A glycine lies in a loop at the centre of this site on recombination protein RecO, from an unclassified Helicobacter. Set between a glutamate and an arginine, it has no side chain to shield it, so a partner can come right up to the backbone. The binder is a helical miniprotein of 90 residues. All structures and outcomes here come from calculation, and none has been measured in the laboratory.

Target sequence: MLIKDLWSYFLQGFISGITKLKNEDIIVQIITQNKFLSLYRFYGLRHSIISIGRKIDFDIEYNGQFIPKLRNIIQLGFAYESDFTKLYYWQQFLKLLNNHLRDTEDIPSFYFEMLNNGAIILNKQNPSRVLIEMYVKLLHFEGRLSLDSNCFICNEELSNKIAVTRGFLCAHNSCLINNIEVIDKDLFFGFIKLKKSIFLNDSEVEYLLNALLLGI

Starting binder: KITFEDLKSIFNFLLKKFKRELKALKKEGKIEKGKEAIAEFKQELKGDFEKFMASSSGSSSSSKESRWRARRFLRYMFELADVYDAQLDQ

In silico complex, binder last:
């Protein structure tokens, strides 16, 4: 049994980033179960399988002093990939997550498992709902999920209607510049406690998705 | 042994204490004391973070995950402190 064959048999990940180089070469960034990888691919821009958000099976070719190479790529496709809206938002989330994990090597399995579970649910669910529910789980994992009833800007008690911004931080609408939309406080706190969007209407879901898209 | 949940509780306590102090200083117009409170808050976070990292230096996947979560949480707390620092300059 070759060590190379063991590596290729168990390598799966989600493509989170693509950096264009000379001669259509690329650096591909991949979120795996325990690593955030950066791999080189000769003429990778020609390879239609290599796209942000895609789950792949692959090999790593180590070449001494050079950046390891991405080899033997097999798409592990999902039905949502034929739905433009689902694919678009999935790709935006992966781009945000790529920036969030940049300059790391070893990562916890949480990120891969979150993506794998999210991709499965995305086949049959509204992308906005899938993504905001995934994001609440990420905030919880990182200890960032706050149930504080005070405005993060002025530190006074929140009203019945609140603004929600980057990181799902809560404020009075008047404390944020150019925010014109609000959400019911009890609905929002109910959502983050349950990690379920079922009691939110579509407008509220879109509002929270826009807050997520400001950054992880 | 200090767990990530213990660290989270300590940081949330420090954050509450800090926010209360900063609110009082802002109400009294004491901007320089506010800046000092932010610096002290960051130093307290760093001190308790270093104690956590020393106590969780094992090689298990659970210990590695806890240290990862702690690093992300400290970064988040510093980002919050920077928001408050920017507010004092207004």
């Amino acid at each position: 049994m070759l060590i190379k064959d063991l590596w290729s048999y168990f390598l799966q990940g989600f493509i989170s980033g693509i950096t264009k180089l000379k001669n259509e070469d690329i650096i591909v960034q991949i979120i795996t179960q325990n690593k955030f990888l950066s791999l080189y691919r000769f003429y990778g821009l020609r390879h239609s399988i290599i796209s942000i958000g895609r789950k792949i099976d692959f090999d790593i070719e180590y070449n001494g002093q050079f950046i390891p190479k991405l080899r033997n790529i097999i798409q592990l496709g999902f039905a949502y990939e034929s739905d433009f809206t689902k694919l678009y938002y999935w790709q935006q989330f992966l781009k945000l997550l790529n920036n969030h994990l940049r300059d790391t090597e070893d990562i916890p399995s949480f990120y891969f498992e979150m993506l794998n579970n999210g991709a499965i649910i995305l086949n049959k669910q509204n992308p906005s709902r899938v993504l905001i529910e995934m994001y609440v789980k990420l905030l919880h994992f990182e200890g960032r999920l706050s149930l504080d009833s005070n405005c993060f800007i002025c530190n006074e008690e929140l009203s019945n209607k609140i603004a929600v911004t980057r990181g799902f931080l809560c404020a009075h609408n008047s404390c944020l510049i150019n925010n014109i939309e609000v959400i019911d406080k009890d609905l929002f706190f109910g959502f983050i406690k349950l990690k379920k969007s079922i009691f939110l209407n579509d407008s509220e879901v879109e509002y929270l998705l826009n807050a997520l898209l400001l950054g992880i | 042994k200090i767990t990530f949940e213990d660290l989270k509780s300590i940081f949330n306590f420090l954050l509450k204490k800090f926010k209360r102090e900063l609110k009082a200083l802002k109400k009294e117009g004491k901007i320089e004391k506010g800046k000092e409170a932010i610096a002290e808050f960051k130093q307290e976070l760093k001190g308790d973070f270093e104690k956590f990292m020393a106590s969780s230096s094992g090689s298990s996947s659970s210990s590695k995950e806890s240290r990862w979560r702690a690093r992300r949480f400290l970064r988040y707390m510093f980002e919050l402190a920077d928001v408050y620092d920017a507010q004092l300059d207004q």

The glycine is the target's Gly143, and the binder meets it with Phe4 and Lys8 from helix 1 and Phe73 from helix 3. Helix 3 spans the site, from Trp68 beside the target's Pro108 and Tyr111 to Tyr84 and Gln87 beside the target's Phe152 and Ile153. Each mutant is built on the running best, initially this starting design, and compared with it.

The mutant carrying E65M and F73Y, both in helix 3, is a poorer predicted binder. Met65 leaves the target's Phe141 for Pro108, while Tyr73 stays against Gly143 and Arg144 and adds a hydrogen bond to the glycine backbone. The binder's Phe4 loses touch with that glycine, and its Trp68 trades a hydrogen bond to Tyr111 for others to Thr104 and Asp106. The new bonds may not repay the disturbance, though neither mutation can be blamed individually.

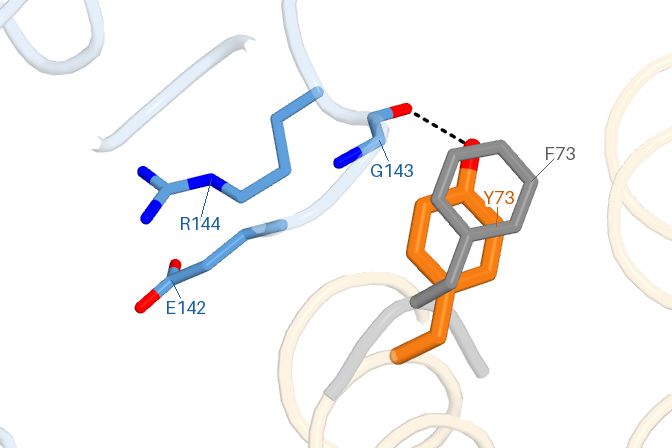
The F73Y mutation beside Glu142, Gly143 and Arg144, with the old side chain in gray, the new one in orange and the target's residues in blue. Throughout, dashed lines are the polar contacts of just the one model drawn; only those that persist from model to model count as bonds in the text.

F4Y, in helix 1, also gives a poorer predicted binder. Phe4 rests on the target's Gly143, whereas tyrosine only grazes it and Glu142. The added hydroxyl is the sole difference, which suggests that a plain nonpolar ring fits this stretch of backbone more closely.

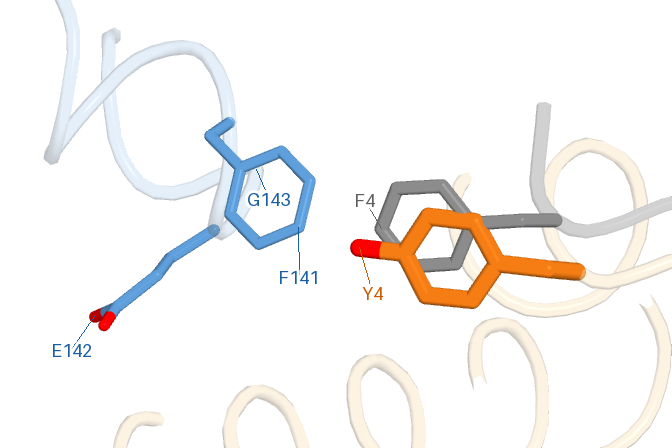
F4Y, with the target's Phe141, Glu142 and Gly143.

Combining R72H with Y84L yields a poorer predicted binder. Both original helix 3 residues donate hydrogen bonds to the target's backbone, Arg72 at His100 and Tyr84 at Phe152. The shorter His72 scarcely reaches Thr104, and Leu84 can only lean on Ile153. Although the binder's Lys19 takes over the bond to Phe152, its Trp68 loses the one to Tyr111. Weaker anchoring along helix 3 is a plausible cause.

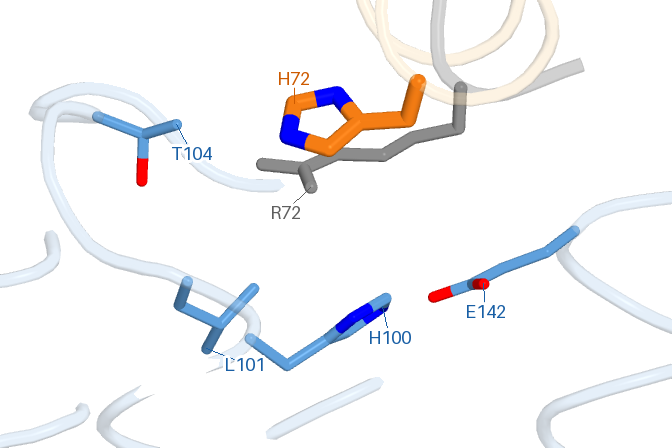
R72H among the target's His100, Leu101, Thr104 and Glu142.

With K19L, in helix 1, the design becomes a better predicted binder. Lys19 forms a salt bridge with the target's Asp148 and lies against Asn155. Leucine keeps the Asn155 contact, and the binder's Lys16, about a turn away, takes up the salt bridge. The charge pairing thus survives, and position 19 gains a less flexible, helix-favoring side chain, which may explain the benefit. This mutant becomes the running best.

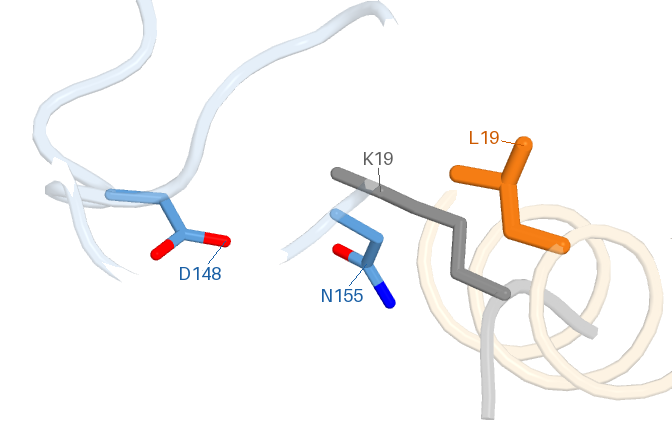
K19L next to the target's Asp148 and Asn155.

Q90W, at the binder's C-terminus, makes for a poorer predicted binder. Gln90 brushes the target's Ile177, and tryptophan finds no lasting partner at all. So faint a lost contact does little to explain the result.

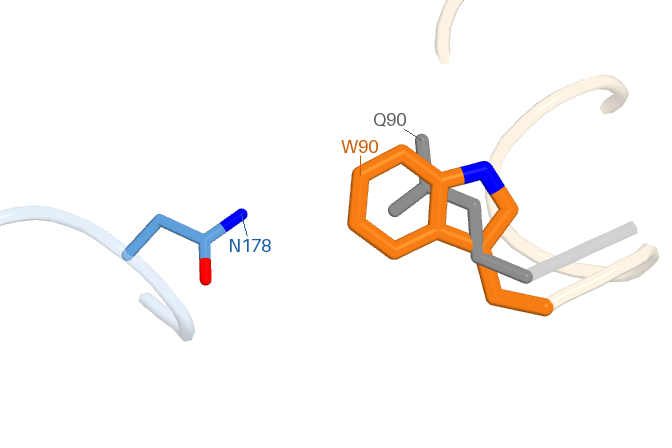
Q90W near the target's Asn178, with the old binder superimposed on the new pose.

Together, R72N and Q90N leave predicted binding essentially unchanged. Asn72 gives up arginine's hydrogen bond to the target's His100 backbone but makes one to Glu142, and the binder's Arg75 steps in to bond with His100. Asn90 remains at the fringe of Ile177. The binder's Trp68 again loses its bond to Tyr111, so that loss need not be costly in itself. The running best stays as it is.

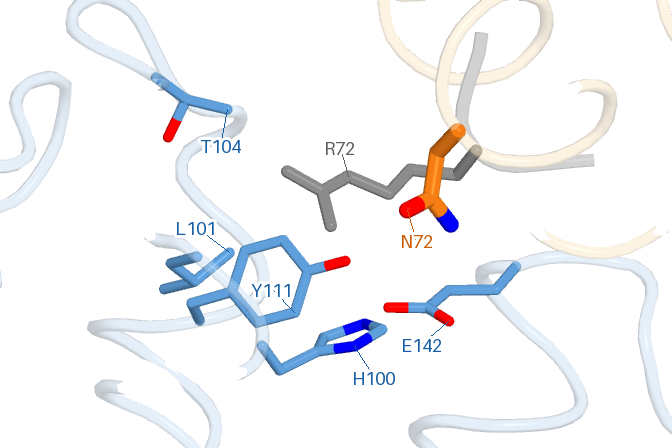
R72N with the target's His100, Leu101, Thr104, Tyr111 and Glu142.

The pair R69L and R72Y produces a far poorer predicted binder, which adopts a different pose. Arg69 in helix 3 lies along the target's Phe141 and hydrogen-bonds to its backbone. Leucine cannot make that bond and is left skimming Glu142 and Arg144, while Tyr72 touches His100 and bonds to Arg144 and the backbone of Ile216. Arg69 may well hold the helix in register, but the tyrosine's new partners could also be drawing it away.

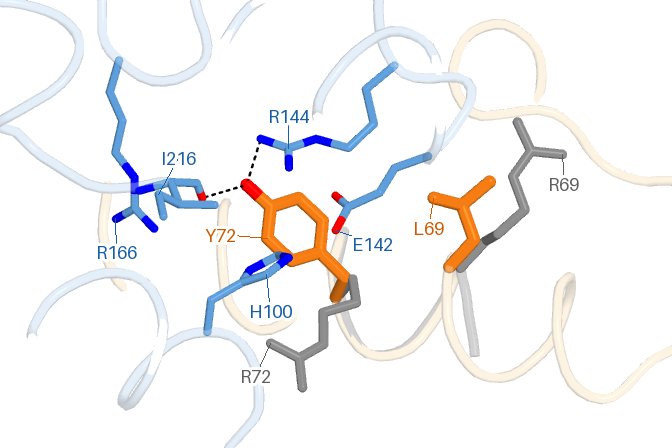
R72Y and R69L with the target's His100, Glu142, Arg144, Arg166 and Ile216, the old binder overlaid on the new pose.

A better predicted binder comes from W68H with F73L, both of which shrink side chains in helix 3. Trp68 spreads over the target's Leu101, Thr104, Ile107, Pro108 and Tyr111. Histidine keeps just Pro108 and Tyr111, including the hydrogen bond to the tyrosine, and Leu73 makes only glancing contact around Gly143. Elsewhere on the binder, Glu65 reaches Pro108, Arg75 bonds to His100, and Arg72 releases the His100 backbone. Less bulk may let the helix settle more comfortably, though the contacts alone would not suggest a gain. Both mutations enter the running best.

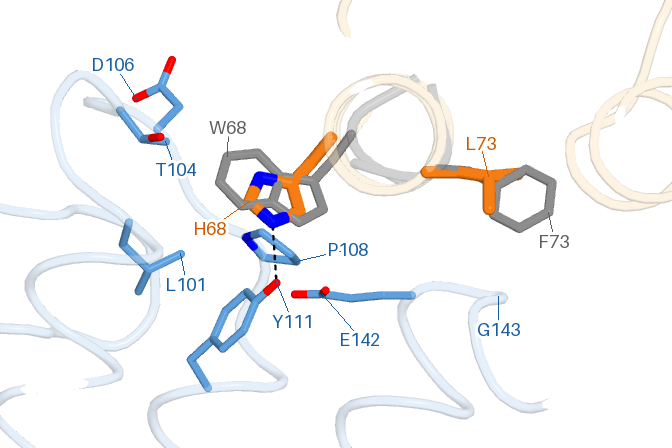
W68H and F73L facing the target's Leu101, Thr104, Asp106, Pro108, Tyr111, Glu142 and Gly143.

F13V with V83I is neither a better nor a poorer predicted binder. Position 13 in helix 1 stays clear of the target with either residue. In helix 3, the extra carbon of Ile83 firms up a marginal contact with the target's Phe152, but the pair brings no net return and is not kept.

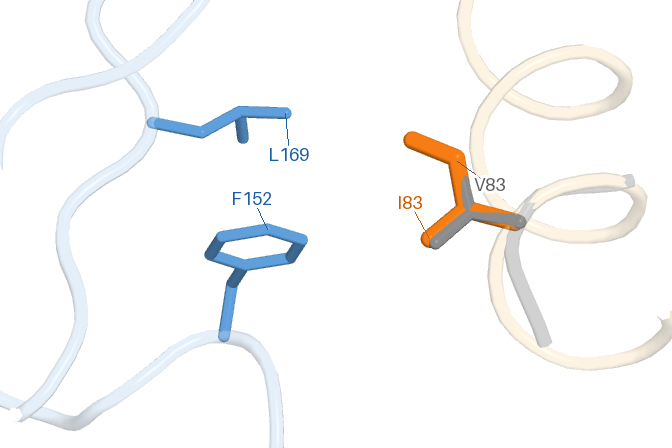
V83I beside the target's Phe152 and Leu169.

Q87V makes no appreciable difference to predicted binding. Near the end of helix 3, valine sits against the target's Ile153, which glutamine touches only lightly in this model. The nonpolar match looks apt, but it is perhaps too peripheral to matter, and Gln87 stays.

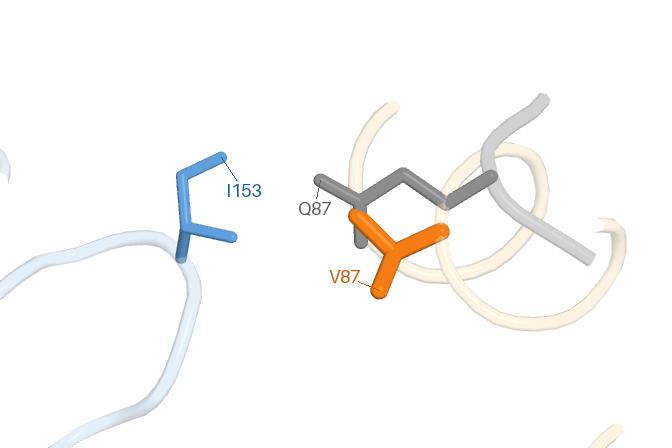
Q87V and the target's Ile153.

Introducing R72F and Y76H gives a better predicted binder. Phe72 retains arginine's contacts with the target's His100 and Glu142 and extends to Leu101 and Thr104, a surface that Trp68 covered in the starting design. A turn further along, His76 keeps tyrosine's contact with Arg144 and adds Leu169, while the binder's Leu80 gains Phe152. The phenyl ring plausibly fills nonpolar space opened by W68H, although the credit cannot be divided between the two new mutations. Both are carried forward.

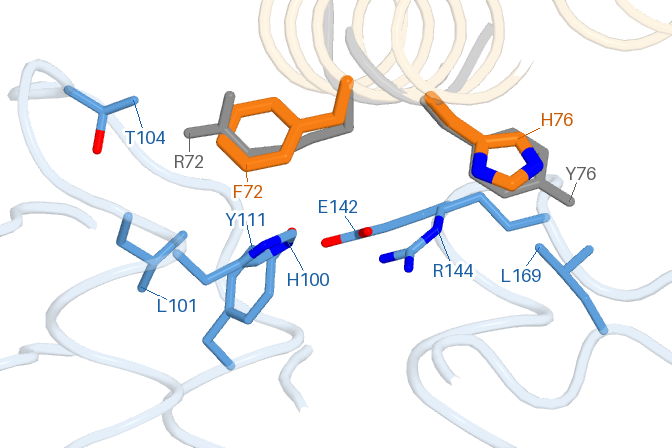
R72F and Y76H with the target's His100, Leu101, Thr104, Tyr111, Glu142, Arg144 and Leu169.

When Q87V is paired with L45V, predicted binding holds level. Position 45 in helix 2 has no persistent contact with the target before or after, and Val87 simply takes glutamine's place against the target's Ile153. Neither mutation is retained.

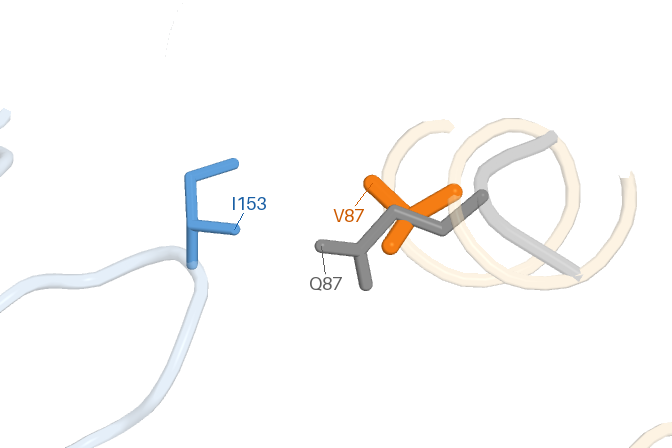
Q87V, from the mutant that also carries L45V, against the target's Ile153.

The K23A mutant is about as good a predicted binder as the running best. Alanine removes the salt bridge from helix 1 to the target's Glu156 and makes no contact in its place, while the binder's Arg75 draws against His100. Exposed ion pairs often contribute little because water solvates the separated charges well, and this may be such a case. Lys23 remains in the running best.

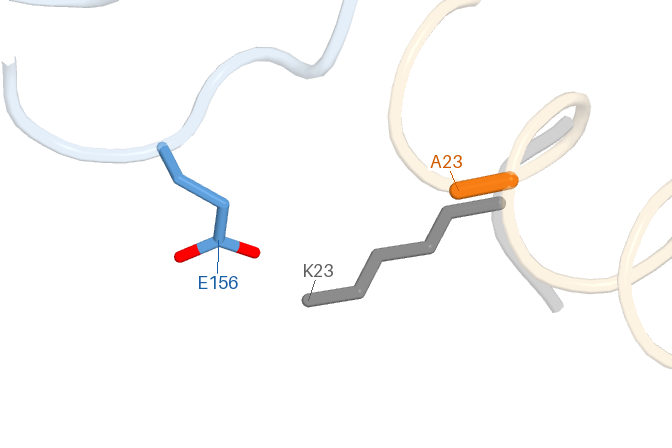
K23A opposite the target's Glu156.

K1G together with Q87V leaves the prediction where it stands. The binder's first residue is away from the interface as either lysine or glycine, and Val87 once more reproduces the contact with the target's Ile153. The running best is unaltered.

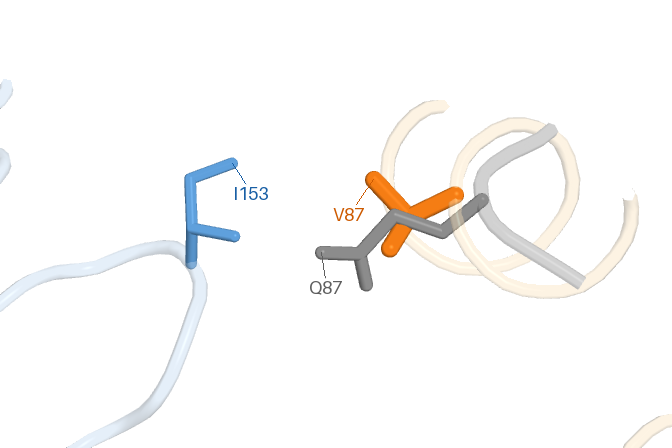
Q87V, from the mutant that also carries K1G, beside the target's Ile153.

Predicted binding is about the same with K8R. Like lysine, Arg8 in helix 1 lies on the target's Gly143, and its guanidinium adds hydrogen bonds to the backbone of Gly143 and Leu145. These may merely replace bonds to water, and the mutation is not adopted.

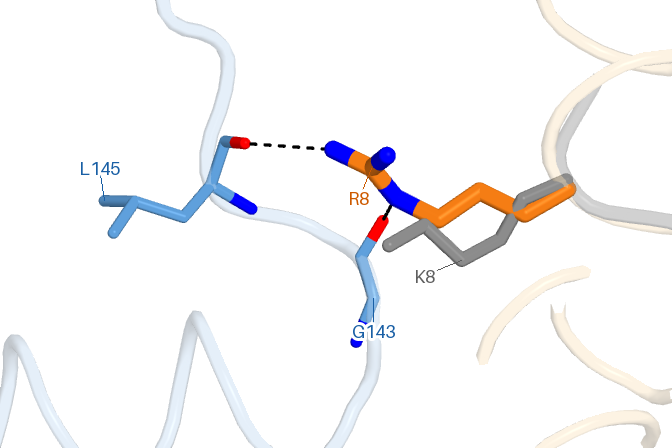
K8R with the target's Gly143 and Leu145.

S61E with E65V amounts to an equivalent predicted binder. Position 61, early in helix 3, does not engage the target in either form. Val65 touches the target's Pro108 and Phe141 just as glutamate does, suggesting that this contact relies on the carbon part of the side chain more than its charge. Neither is carried forward.

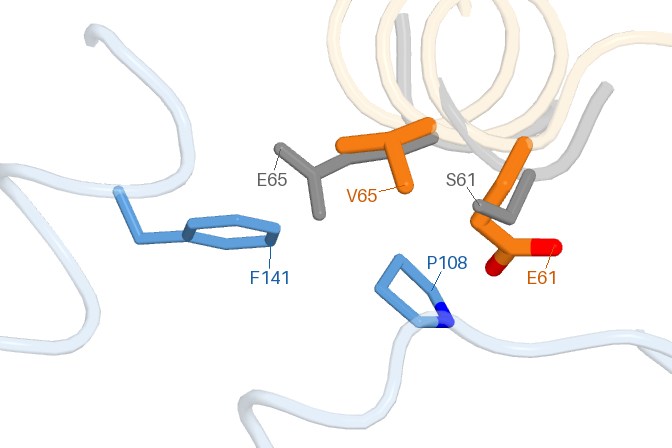
E65V and S61E, with the target's Pro108 and Phe141.

K16E combined with H76M is a poorer predicted binder. Lys16 forms the salt bridge to the target's Asp148 and a hydrogen bond to Asn155, whereas glutamate loses both and sets a negative charge near the aspartate. Met76 keeps Arg144 but lets go of Leu169, as does the binder's Leu80. Repulsion and looser packing could each contribute, and the running best stands.

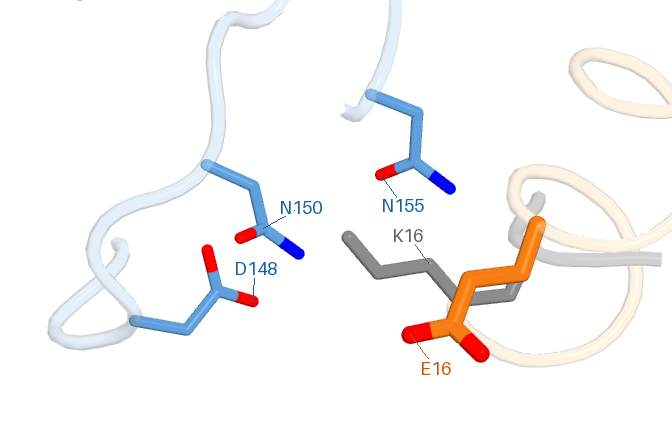
K16E near the target's Asp148, Asn150 and Asn155.

The best design overall carries K19L, W68H, R72F, F73L and Y76H. It is a far better predicted binder than the starting design, and its interface is modelled with confidence.

Final binder: KITFEDLKSIFNFLLKKFLRELKALKKEGKIEKGKEAIAEFKQELKGDFEKFMASSSGSSSSSKESRHRARFLLRHMFELADVYDAQLDQ

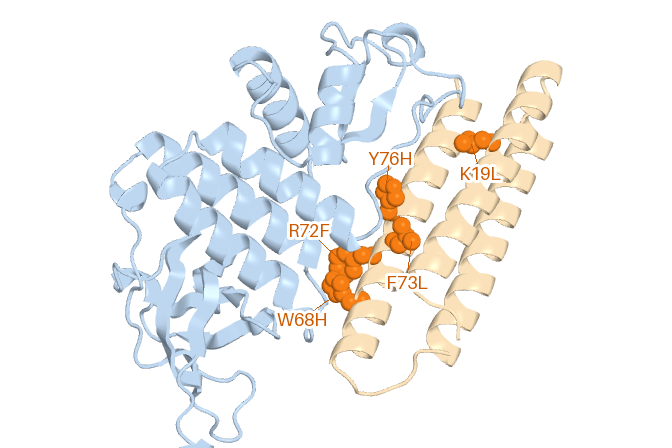
The whole final complex, with the target in pale blue, the binder in pale orange and the side chains that differ from the start as orange spheres.

Against this target, the predictions favor a helix 3 whose side chains share the surface without crowding it. His68 meets the target's Pro108 and Tyr111, Phe72 covers Leu101 and Thr104, and His76 and Leu80 span Arg144, Leu169 and Phe152, with leucine at position 73 alongside. The mutations in this helix arrived in pairs, so the evidence supports the combination more than any one residue. Hydrogen bonds to the target's backbone, from Arg69 to Phe141, Arg75 to His100 and Tyr84 to Phe152, complete this face.

In helix 1, the predictions favor phenylalanine at position 4 over the target's Gly143, leucine at 19 against Asn155, and a positive charge at 16 facing Asp148. Binder positions 8, 23, 83 and 87 tolerate the substitutions tried without benefiting from them. The models argue against tyrosine at position 4 and tryptophan at 90 and, less directly because other mutations came with them, against tyrosine at 72 or 73, an acid opposite Asp148, and giving up the backbone bonds of Arg69 or Tyr84.